The target was a DUF3102 domain-containing protein from Rhizobium.

Target sequence: MRQIHVEGVGIMRELTDWEMMRLNKLRGPNKAIAPMAFGLGMTYRQYRKLTPEQQRACWEASNDLTRPEGDMKLKRAR

Starting nanobody, numbered sequentially along the chain: QVQLVESGGGLVQAGDSLRLSCAASGRTSGIYLSGWFRQALGKEREFVAVINLSGGSTYYTDSVKGRFTISRDNAKNTVYLQMNSLKPEDTAVYYCARGFNIDPDLISRPMFWRYWGQGTQVTVSS

Predicted complex (target, then binder):
């Protein structure tokens, strides 16, 4: 199970199929942050309290966890 | 687990056509969407096209509308990207992706797509 340490925030983990299907059923403004909140094990309220820089790092980590395993950028994230 | 393998990339001249293929294997339960992204050198992955695998509806990023066509062969579990009138700006690694149902306003965000291929290089010379 892939994961990325986000400095000052915690561990962002890869989402399961079940979690991805749950994201598809969300409605409203929390859907856009749900991948990061789920990956961090945070509530939406907790995630929104992170600084803009921290949220951007989480967004990048969530994107990076979708990269193919052979991608050099994902390997460097460790 | 779903594995995706792209093929059909290569070096072509501006104005030429290429057809990319994305063969899927493995468990496909609940997967609604197949799409293509591309990543040019020094840029982030950008959305190109999506097809709904059950209904066949499609959507394209503006820069490829009228030139690219996404299609499917459900019997072969394969999705295609027909790329016509290629331009140097289309040069990129092309990735196929598969996802569960994703809202249209989020389709361009890679984090919402569950499965990804390893990519195939397309290079268009002027």
């Amino acid at each position: 199970m892939r994961q990325i340490h986000v400095e000052g925030v915690g561990i962002m983990r890869e989402l399961t199929d079940w979690e991805m299907m749950r994201l598809n059923k969300l409605r409203g403004p929390n859907k856009a942050i749900a991948p990061m909140a789920f990956g961090l094990g945070m509530t939406y309220r907790q995630y929104r309290k992170l600084t803009p820089e921290q949220q951007r790092a989480c967004w990048e980590a969530s994107n990076d966890l979708t990269r193919p395993e052979g991608d050099m950028k994902l390997k460097r994230a460790r | 687990q779903v594995q995706l393998v792209e093929s059909g990339g290569g070096l072509v001249q501006a104005g030429d056509s290429l057809r990319l293929s994305c063969a899927a294997s493995g468990r496909t339960s609940g997967i609604y969407l197949s799409g293509w992204f591309r990543q040019a050198l020094g840029k982030e992955r950008e959305f190109v096209a999506v097809i709904n695998l059950s209904g066949g509806s499609t959507y394209y990023t503006d820069s490829v509308k009228g030139r690219f066509t996404i299609s499917r062969d459900n019997a072969k579990n394969t999705v295609y990207l027909q790329m016509n009138s290629l331009k140097p700006e289309d040069t990129a690694v092309y990735y196929c992706a598969r996802g569960f149902n994703i809202d249209p306003d989020l389709i361009s965000r890679p984090m919402f797509w569950r499965y990804w291929g390893q990519g195939t290089q397309v290079t268009v010379s002027s």

Every structure and binding outcome here came from prediction, and none was measured.

## Design 1

We begin in the binder's CDR3 loop, where p.Ile102Thr and p.Arg114Lys together were predicted to be strongly beneficial. Ile102 had only grazed the target's Asn24, whereas threonine, with its hydroxyl, hydrogen-bonded to Asn24 and Lys31. Lys114 kept arginine's salt bridge to target Asp17 and its contact with Met20, and added packing against Thr16 and Asp17. Either mutation could explain the gain, and both entered the running best.

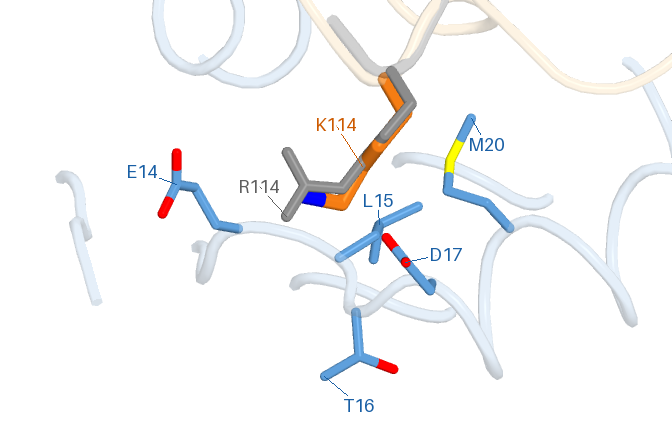
Here is p.Arg114Lys near target Thr16, Asp17 and Met20, with the old side chain gray, the new one orange and target residues blue. Dashes in these pictures mark polar contacts in a single prediction; the text follows the consensus of the predictions, so the two can differ.

## Design 2

With p.Phe100Trp, also in CDR3, predicted affinity increased sharply. Phenylalanine had rested against the target's Asp17, Met20, Met21 and Asn24, and tryptophan kept only the first three. Its broader ring may simply have fitted the two flexible, hydrophobic methionines better. Trp100 was carried forward.

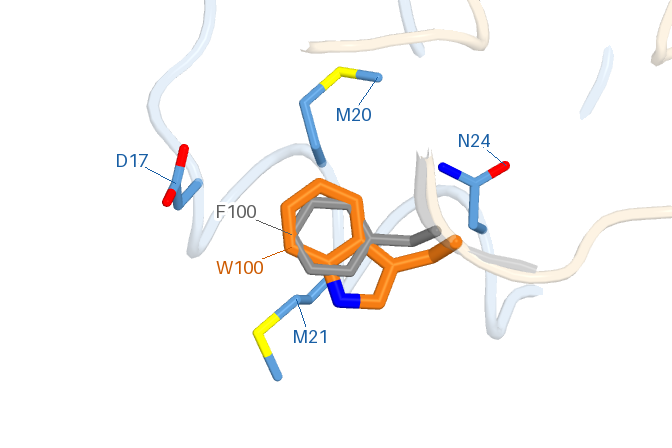
This is p.Phe100Trp beside target Asp17, Met20, Met21 and Asn24.

## Design 3

Further along CDR3, p.Met111Pro was computed to be highly unfavorable. Methionine had lain against the target's Pro35, Trp59 and Ser62, but the mutant could not be placed reliably. Proline has little reach and constrains the backbone, so it may have both vacated this patch and distorted the loop.

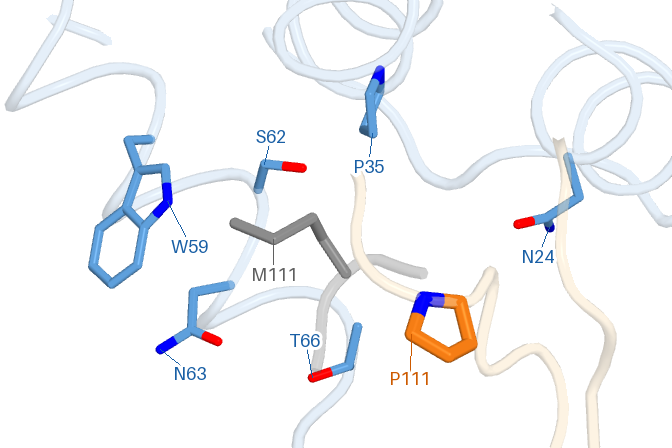
Laid onto the earlier pose, p.Met111Pro appears with target Pro35, Trp59 and Ser62.

## Design 4

The design combining p.Asn101Ile and p.Phe112Trp in CDR3 ranked far lower than the running best. Position 101 only brushed target Asn24, before and after. At 112, tryptophan kept the target's Leu23, Lys31 and Pro35 but traded Ala32 for Asn24, while binder Lys114 lost its packing against target Met20. Perhaps the larger ring shifted the loop, though this pair alone could not establish that.

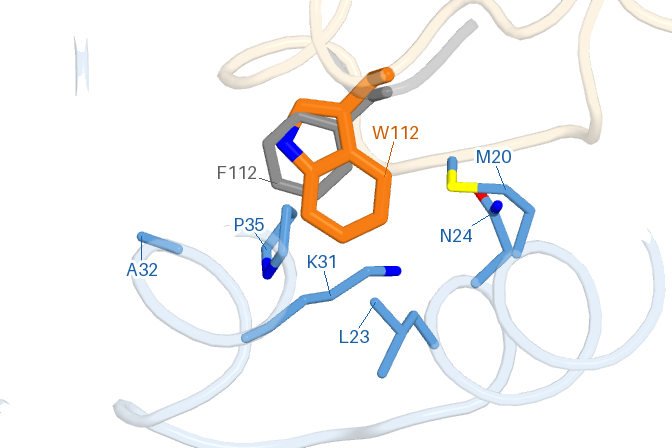
Target Leu23, Asn24, Lys31, Ala32 and Pro35 surround p.Phe112Trp.

## Design 5

Next, p.Ser29Phe in CDR1 came with p.Met111Pro in CDR3, and the pair was predicted to be severely damaging. Ser29 had made no lasting contact, while Met111 had covered the target's Pro35 and Trp59. No dependable binding mode emerged. Proline had already been costly alone, and the added phenylalanine did not rescue it.

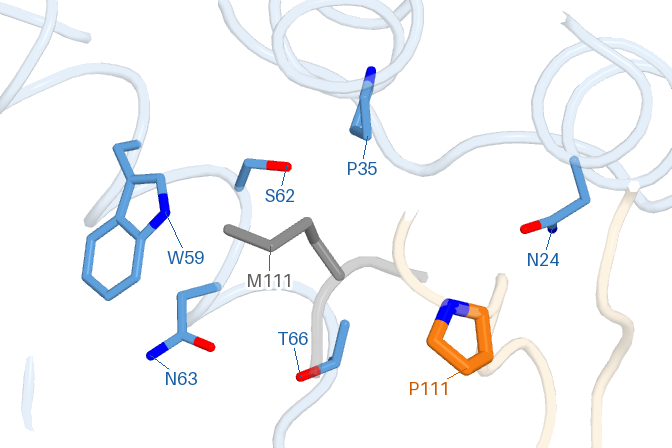
Here p.Met111Pro is overlaid on the earlier pose, near target Pro35, Trp59 and Ser62.

## Design 6

Predicted affinity decreased steeply with the CDR3 mutations p.Thr102Leu and p.Tyr115Lys. Thr102 had hydrogen-bonded to target Asn24 and Lys31, and Tyr115 had both hydrogen-bonded to and leaned on target Asp17. The new arrangement was uncertain, but removing both hydroxyls plausibly cost those bonds.

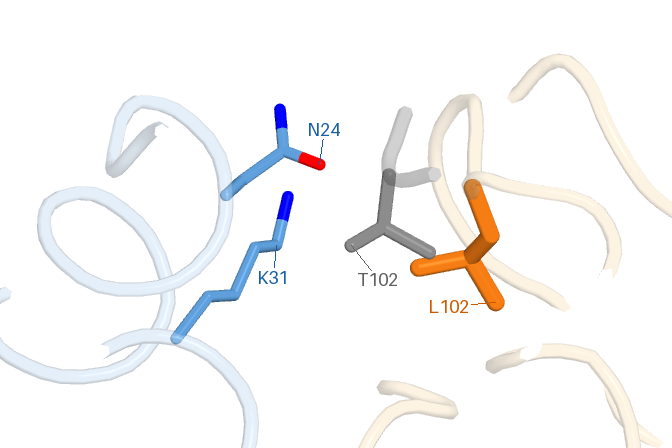
This view shows p.Thr102Leu with target Asn24 and Lys31.

## Design 7

On its own, p.Asp103Tyr in CDR3 was predicted to be strongly deleterious. Aspartate had formed a salt bridge with the target's Lys31, and the mutant gave no trustworthy complex. The likely lesson was that this lysine favored a negative partner, which a neutral ring could not supply.

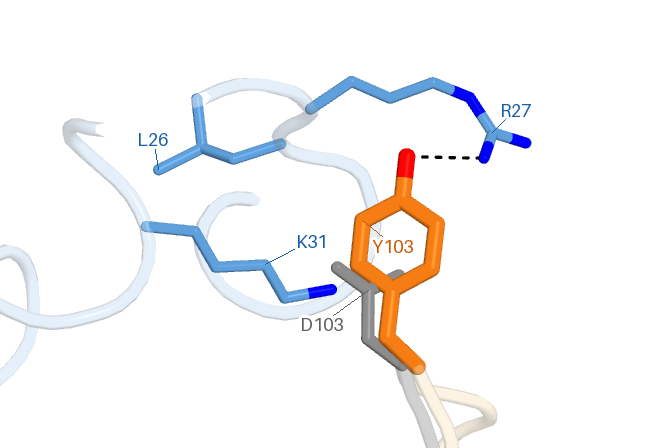
Here is p.Asp103Tyr beside target Leu26, Arg27 and Lys31.

## Design 8

The CDR3 pair p.Asn101Ile and p.Leu106Tyr was predicted to be advantageous. Position 101 again hardly reached target Asn24. Leu106 had touched target Lys31, and tyrosine extended that contact to Ala32, although a few contacts elsewhere dropped away, including binder Phe112's with Ala32. A flat ring against lysine's hydrocarbon stem could explain the gain, but neither mutation was tested alone. Both joined the running best, which also made Trp112 the likelier culprit in design 4.

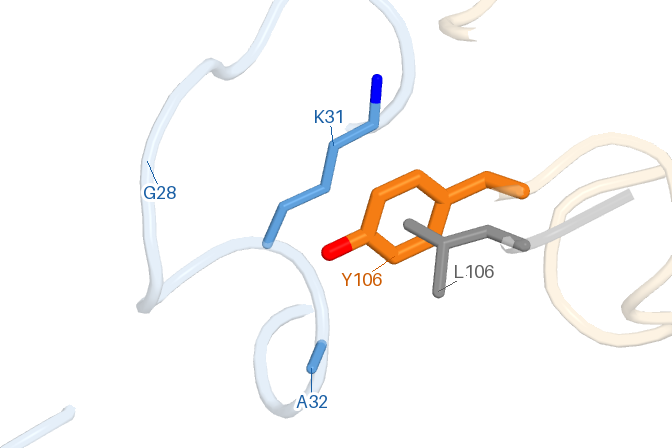
Target Gly28, Lys31 and Ala32 are drawn around p.Leu106Tyr.

## Design 9

Together, p.Phe112Val and p.Tyr115Arg in CDR3 were computed to be very unfavorable. Phe112 had nestled among target Leu23, Lys31 and Pro35, and Tyr115 had engaged target Asp17. With no reliable structure, we can only infer that valine was too small, or that arginine replaced tyrosine poorly despite its complementary charge.

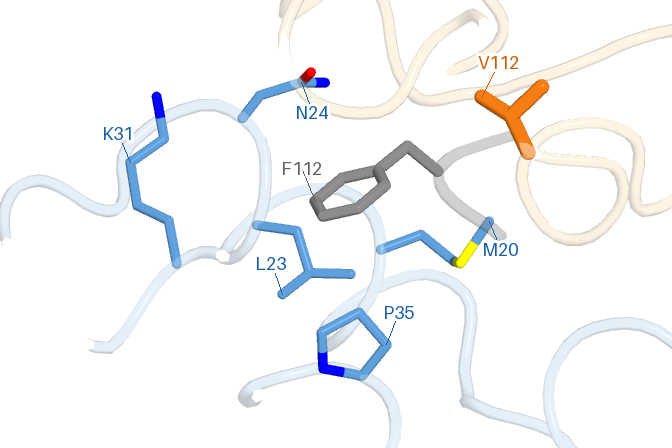
This is p.Phe112Val among target Leu23, Lys31 and Pro35.

## Design 10

With p.Tyr106Ser and p.Tyr115Asn, the design ranked much lower. These CDR3 tyrosines had covered separate parts of the target, the first Lys31 and Ala32, the second Asp17. The mutant's placement was unresolved, but small polar side chains probably could not replace the rings' packing surface.

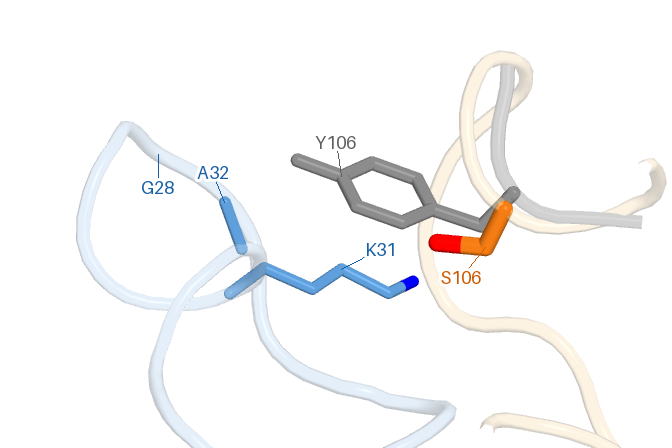
Superimposed on the earlier pose, p.Tyr106Ser lies near target Gly28, Lys31 and Ala32.

## Design 11

The single CDR3 mutation p.Lys114Met was predicted to be highly damaging. Lysine had lain along target Thr16 and Met20 while forming a salt bridge with Asp17. Methionine offered a similar shape without the charge, and no convincing complex resulted. That pointed to the salt bridge, which the original arginine had also made.

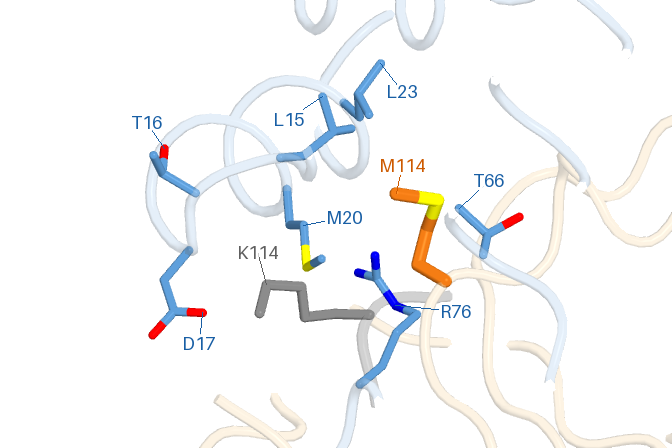
Here is p.Lys114Met with target Thr16, Asp17 and Met20.

## Design 12

When p.Thr102Ala accompanied p.Phe112Arg in CDR3, predicted affinity decreased greatly. Alanine lacked the hydroxyl of Thr102, which had bonded to target Asn24. Arginine put a charge where phenylalanine had met the target's hydrophobic Leu23 and Pro35 and positive Lys31. Either could have hurt, and the model was too uncertain to show new contacts.

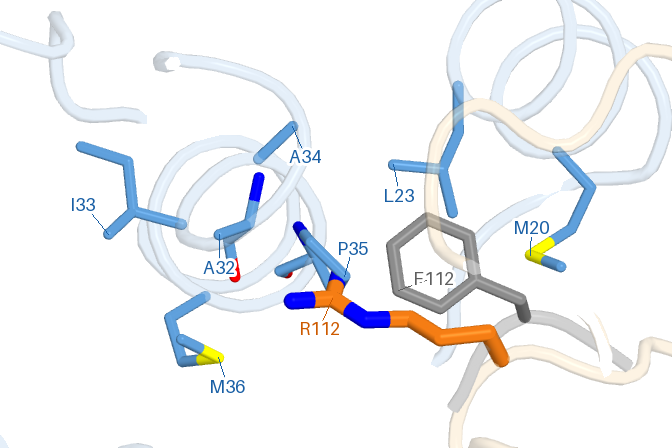
Placed on the earlier pose, p.Phe112Arg is shown with target Leu23, Ala32 and Pro35.

## Design 13

At the same positions, p.Thr102Leu and p.Phe112Val were predicted to be severely deleterious. No clear docking emerged, but the bond to target Asn24 and the packing around Leu23 and Pro35 were presumably both at risk. Each mutation had appeared in another losing pair, never alone, so their costs could not be separated.

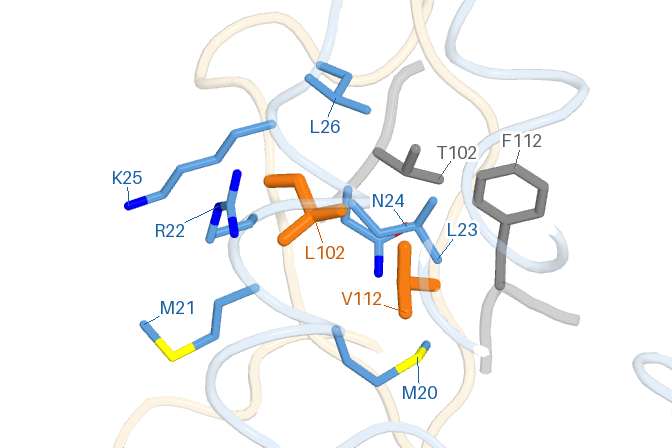
This overlay on the earlier pose shows p.Thr102Leu and p.Phe112Val near target Met20, Leu23 and Asn24.

## Design 14

Exchanging one CDR3 aromatic for another, p.Tyr106Trp was predicted to be neutral. Tryptophan sat against target Lys31 and Ala32 just as tyrosine had. This suggested that either ring sufficed and that the hydroxyl was dispensable. The running best kept Tyr106.

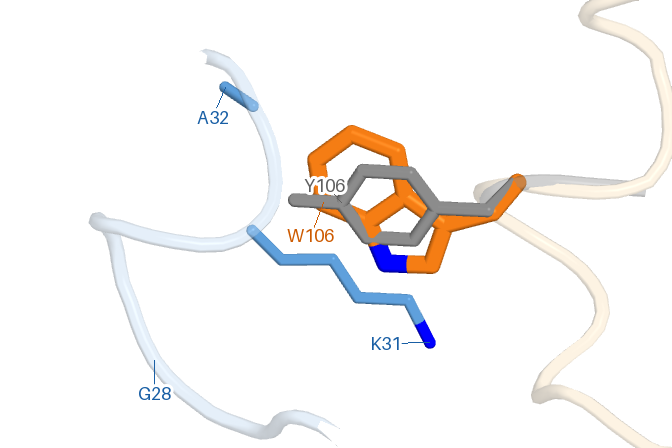
Here is p.Tyr106Trp beside target Gly28, Lys31 and Ala32.

## Design 15

The CDR3 combination of p.Tyr106Gly and p.Pro110Tyr ranked far lower. Glycine removed the ring that had covered target Lys31 and Ala32. Pro110 had only skimmed target Asn63 and Thr66, but may have stiffened the loop. The mutant had no well-defined placement, so lost packing and added flexibility remained possible explanations.

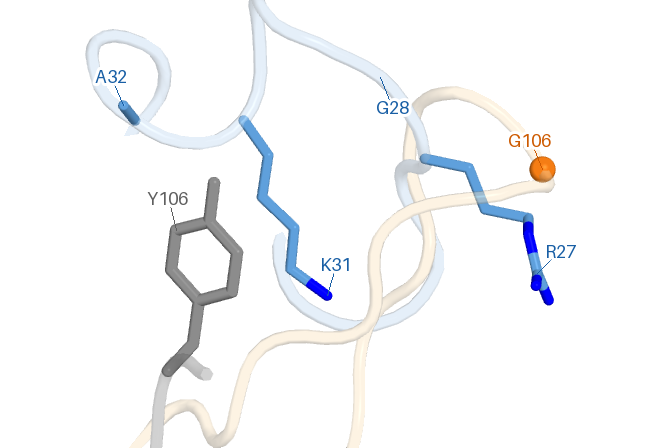
Set onto the earlier pose, p.Tyr106Gly appears with target Gly28, Lys31 and Ala32.

## Design 16

Then p.Tyr106Trp returned alongside p.Lys114Asp, a CDR3 pairing computed to be strongly unfavorable. Since Trp106 alone had been tolerated, suspicion fell on Asp114. There was no credible complex to inspect, but reversing the charge probably turned the salt bridge with target Asp17 into repulsion.

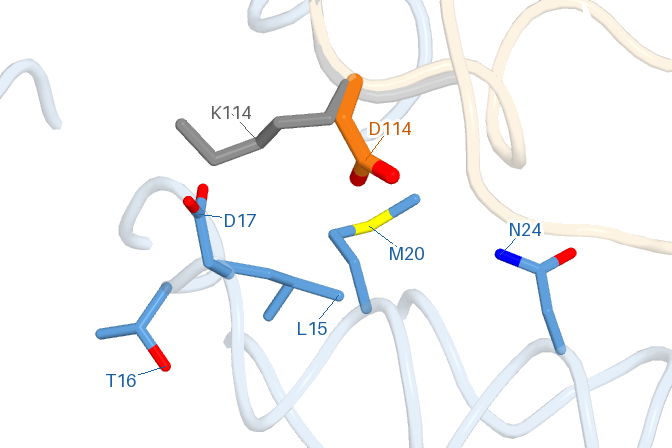
On the earlier pose, p.Lys114Asp is drawn with target Thr16, Asp17 and Met20.

## Design 17

With p.Met111Glu and p.Tyr115Met in CDR3, predicted affinity decreased sharply. In the running best, Met111 touched target Pro35, Met36, Trp59 and Asn63, a largely hydrophobic patch that probably disfavored glutamate. Methionine at 115 also lacked tyrosine's hydroxyl for bonding to target Asp17. The mutant's own contacts could not be established.

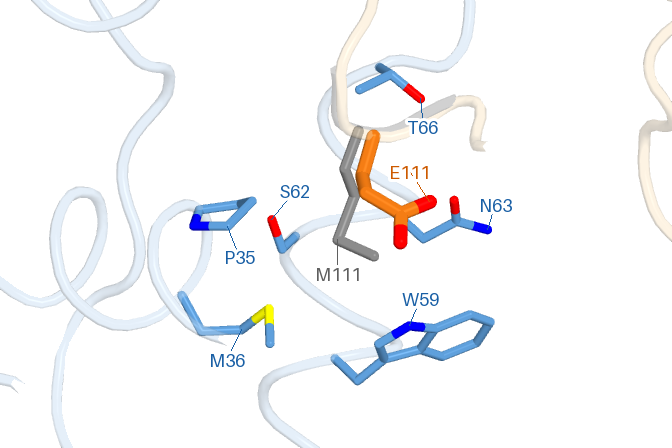
Overlaid on the earlier pose, p.Met111Glu sits by target Pro35, Met36, Trp59 and Asn63.

## Design 18

The CDR3 mutations p.Trp100Leu and p.Thr102Ile were predicted to be very damaging. Tryptophan had spanned target Asp17, Met20 and Met21, but leucine reached only Met21. Isoleucine gave up threonine's hydrogen bond and scarcely touched target Asn24. New contacts, including a salt bridge from binder Arg27 to target Asp17, apparently did not compensate.

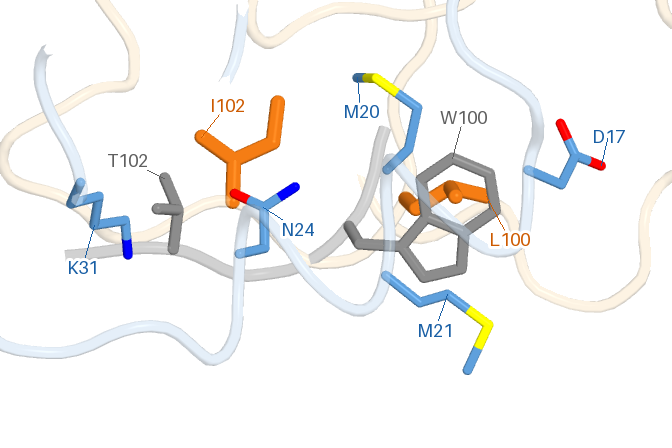
Here are p.Trp100Leu and p.Thr102Ile with target Asp17, Met20, Met21 and Asn24.

## Design 19

By itself, p.Thr102Arg in CDR3 was predicted to be tolerated, ranking about level with the running best. Arginine still hydrogen-bonded to target Asn24, using its own backbone. Keeping that link may therefore have mattered more than threonine itself. The running best retained Thr102.

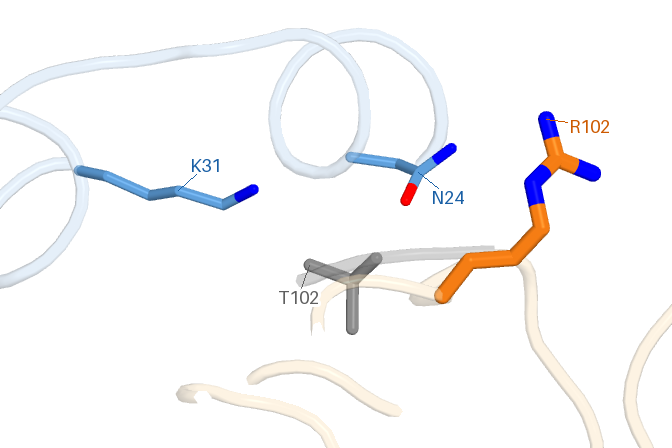
This is p.Thr102Arg near target Asn24 and Lys31.

## What the predictions favored

The overall best was design 8, which ranked far higher than the start and carried p.Phe100Trp, p.Asn101Ile, p.Ile102Thr, p.Leu106Tyr and p.Arg114Lys.

Its sequence: QVQLVESGGGLVQAGDSLRLSCAASGRTSGIYLSGWFRQALGKEREFVAVINLSGGSTYYTDSVKGRFTISRDNAKNTVYLQMNSLKPEDTAVYYCARGWITDPDYISRPMFWKYWGQGTQVTVSS

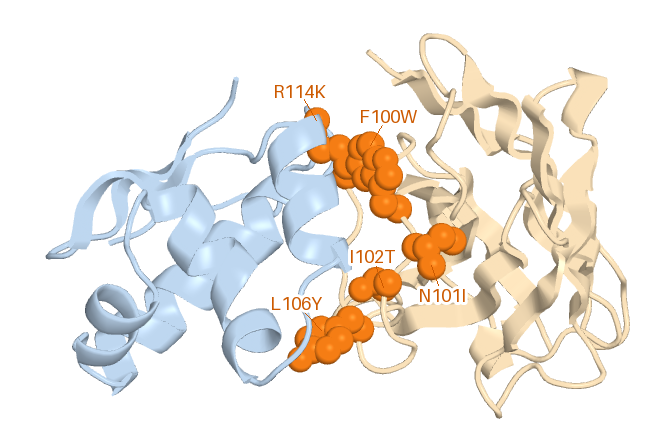
The whole final complex shows the target in pale blue, the binder in pale orange and the mutated side chains as orange spheres.

So what did this target want? CDR3 carried most of the modelled interface. The binder's framework residues Glu44, Arg45, Tyr95 and Trp116 added contacts around target Thr66, Arg67 and Pro68, but were never varied.

For packing, the predictions favored tryptophan at binder position 100 against target Met20 and Met21, tyrosine or tryptophan at 106 against Lys31 and Ala32, and methionine at 111 and phenylalanine at 112 around Pro35. For charge, they favored aspartate at 103 opposite target Lys31 and a positive residue at 114 opposite target Asp17. They also appeared to favor a hydrogen bond from 102 to target Asn24, and tyrosine at 115 beside Asp17.

The clearest things to avoid were proline at 111 and losing the charge at 103 or 114. Small residues at 106, nonpolar ones at 102 and replacements at 112 or 115 were also disfavored, although that evidence came only from paired mutations.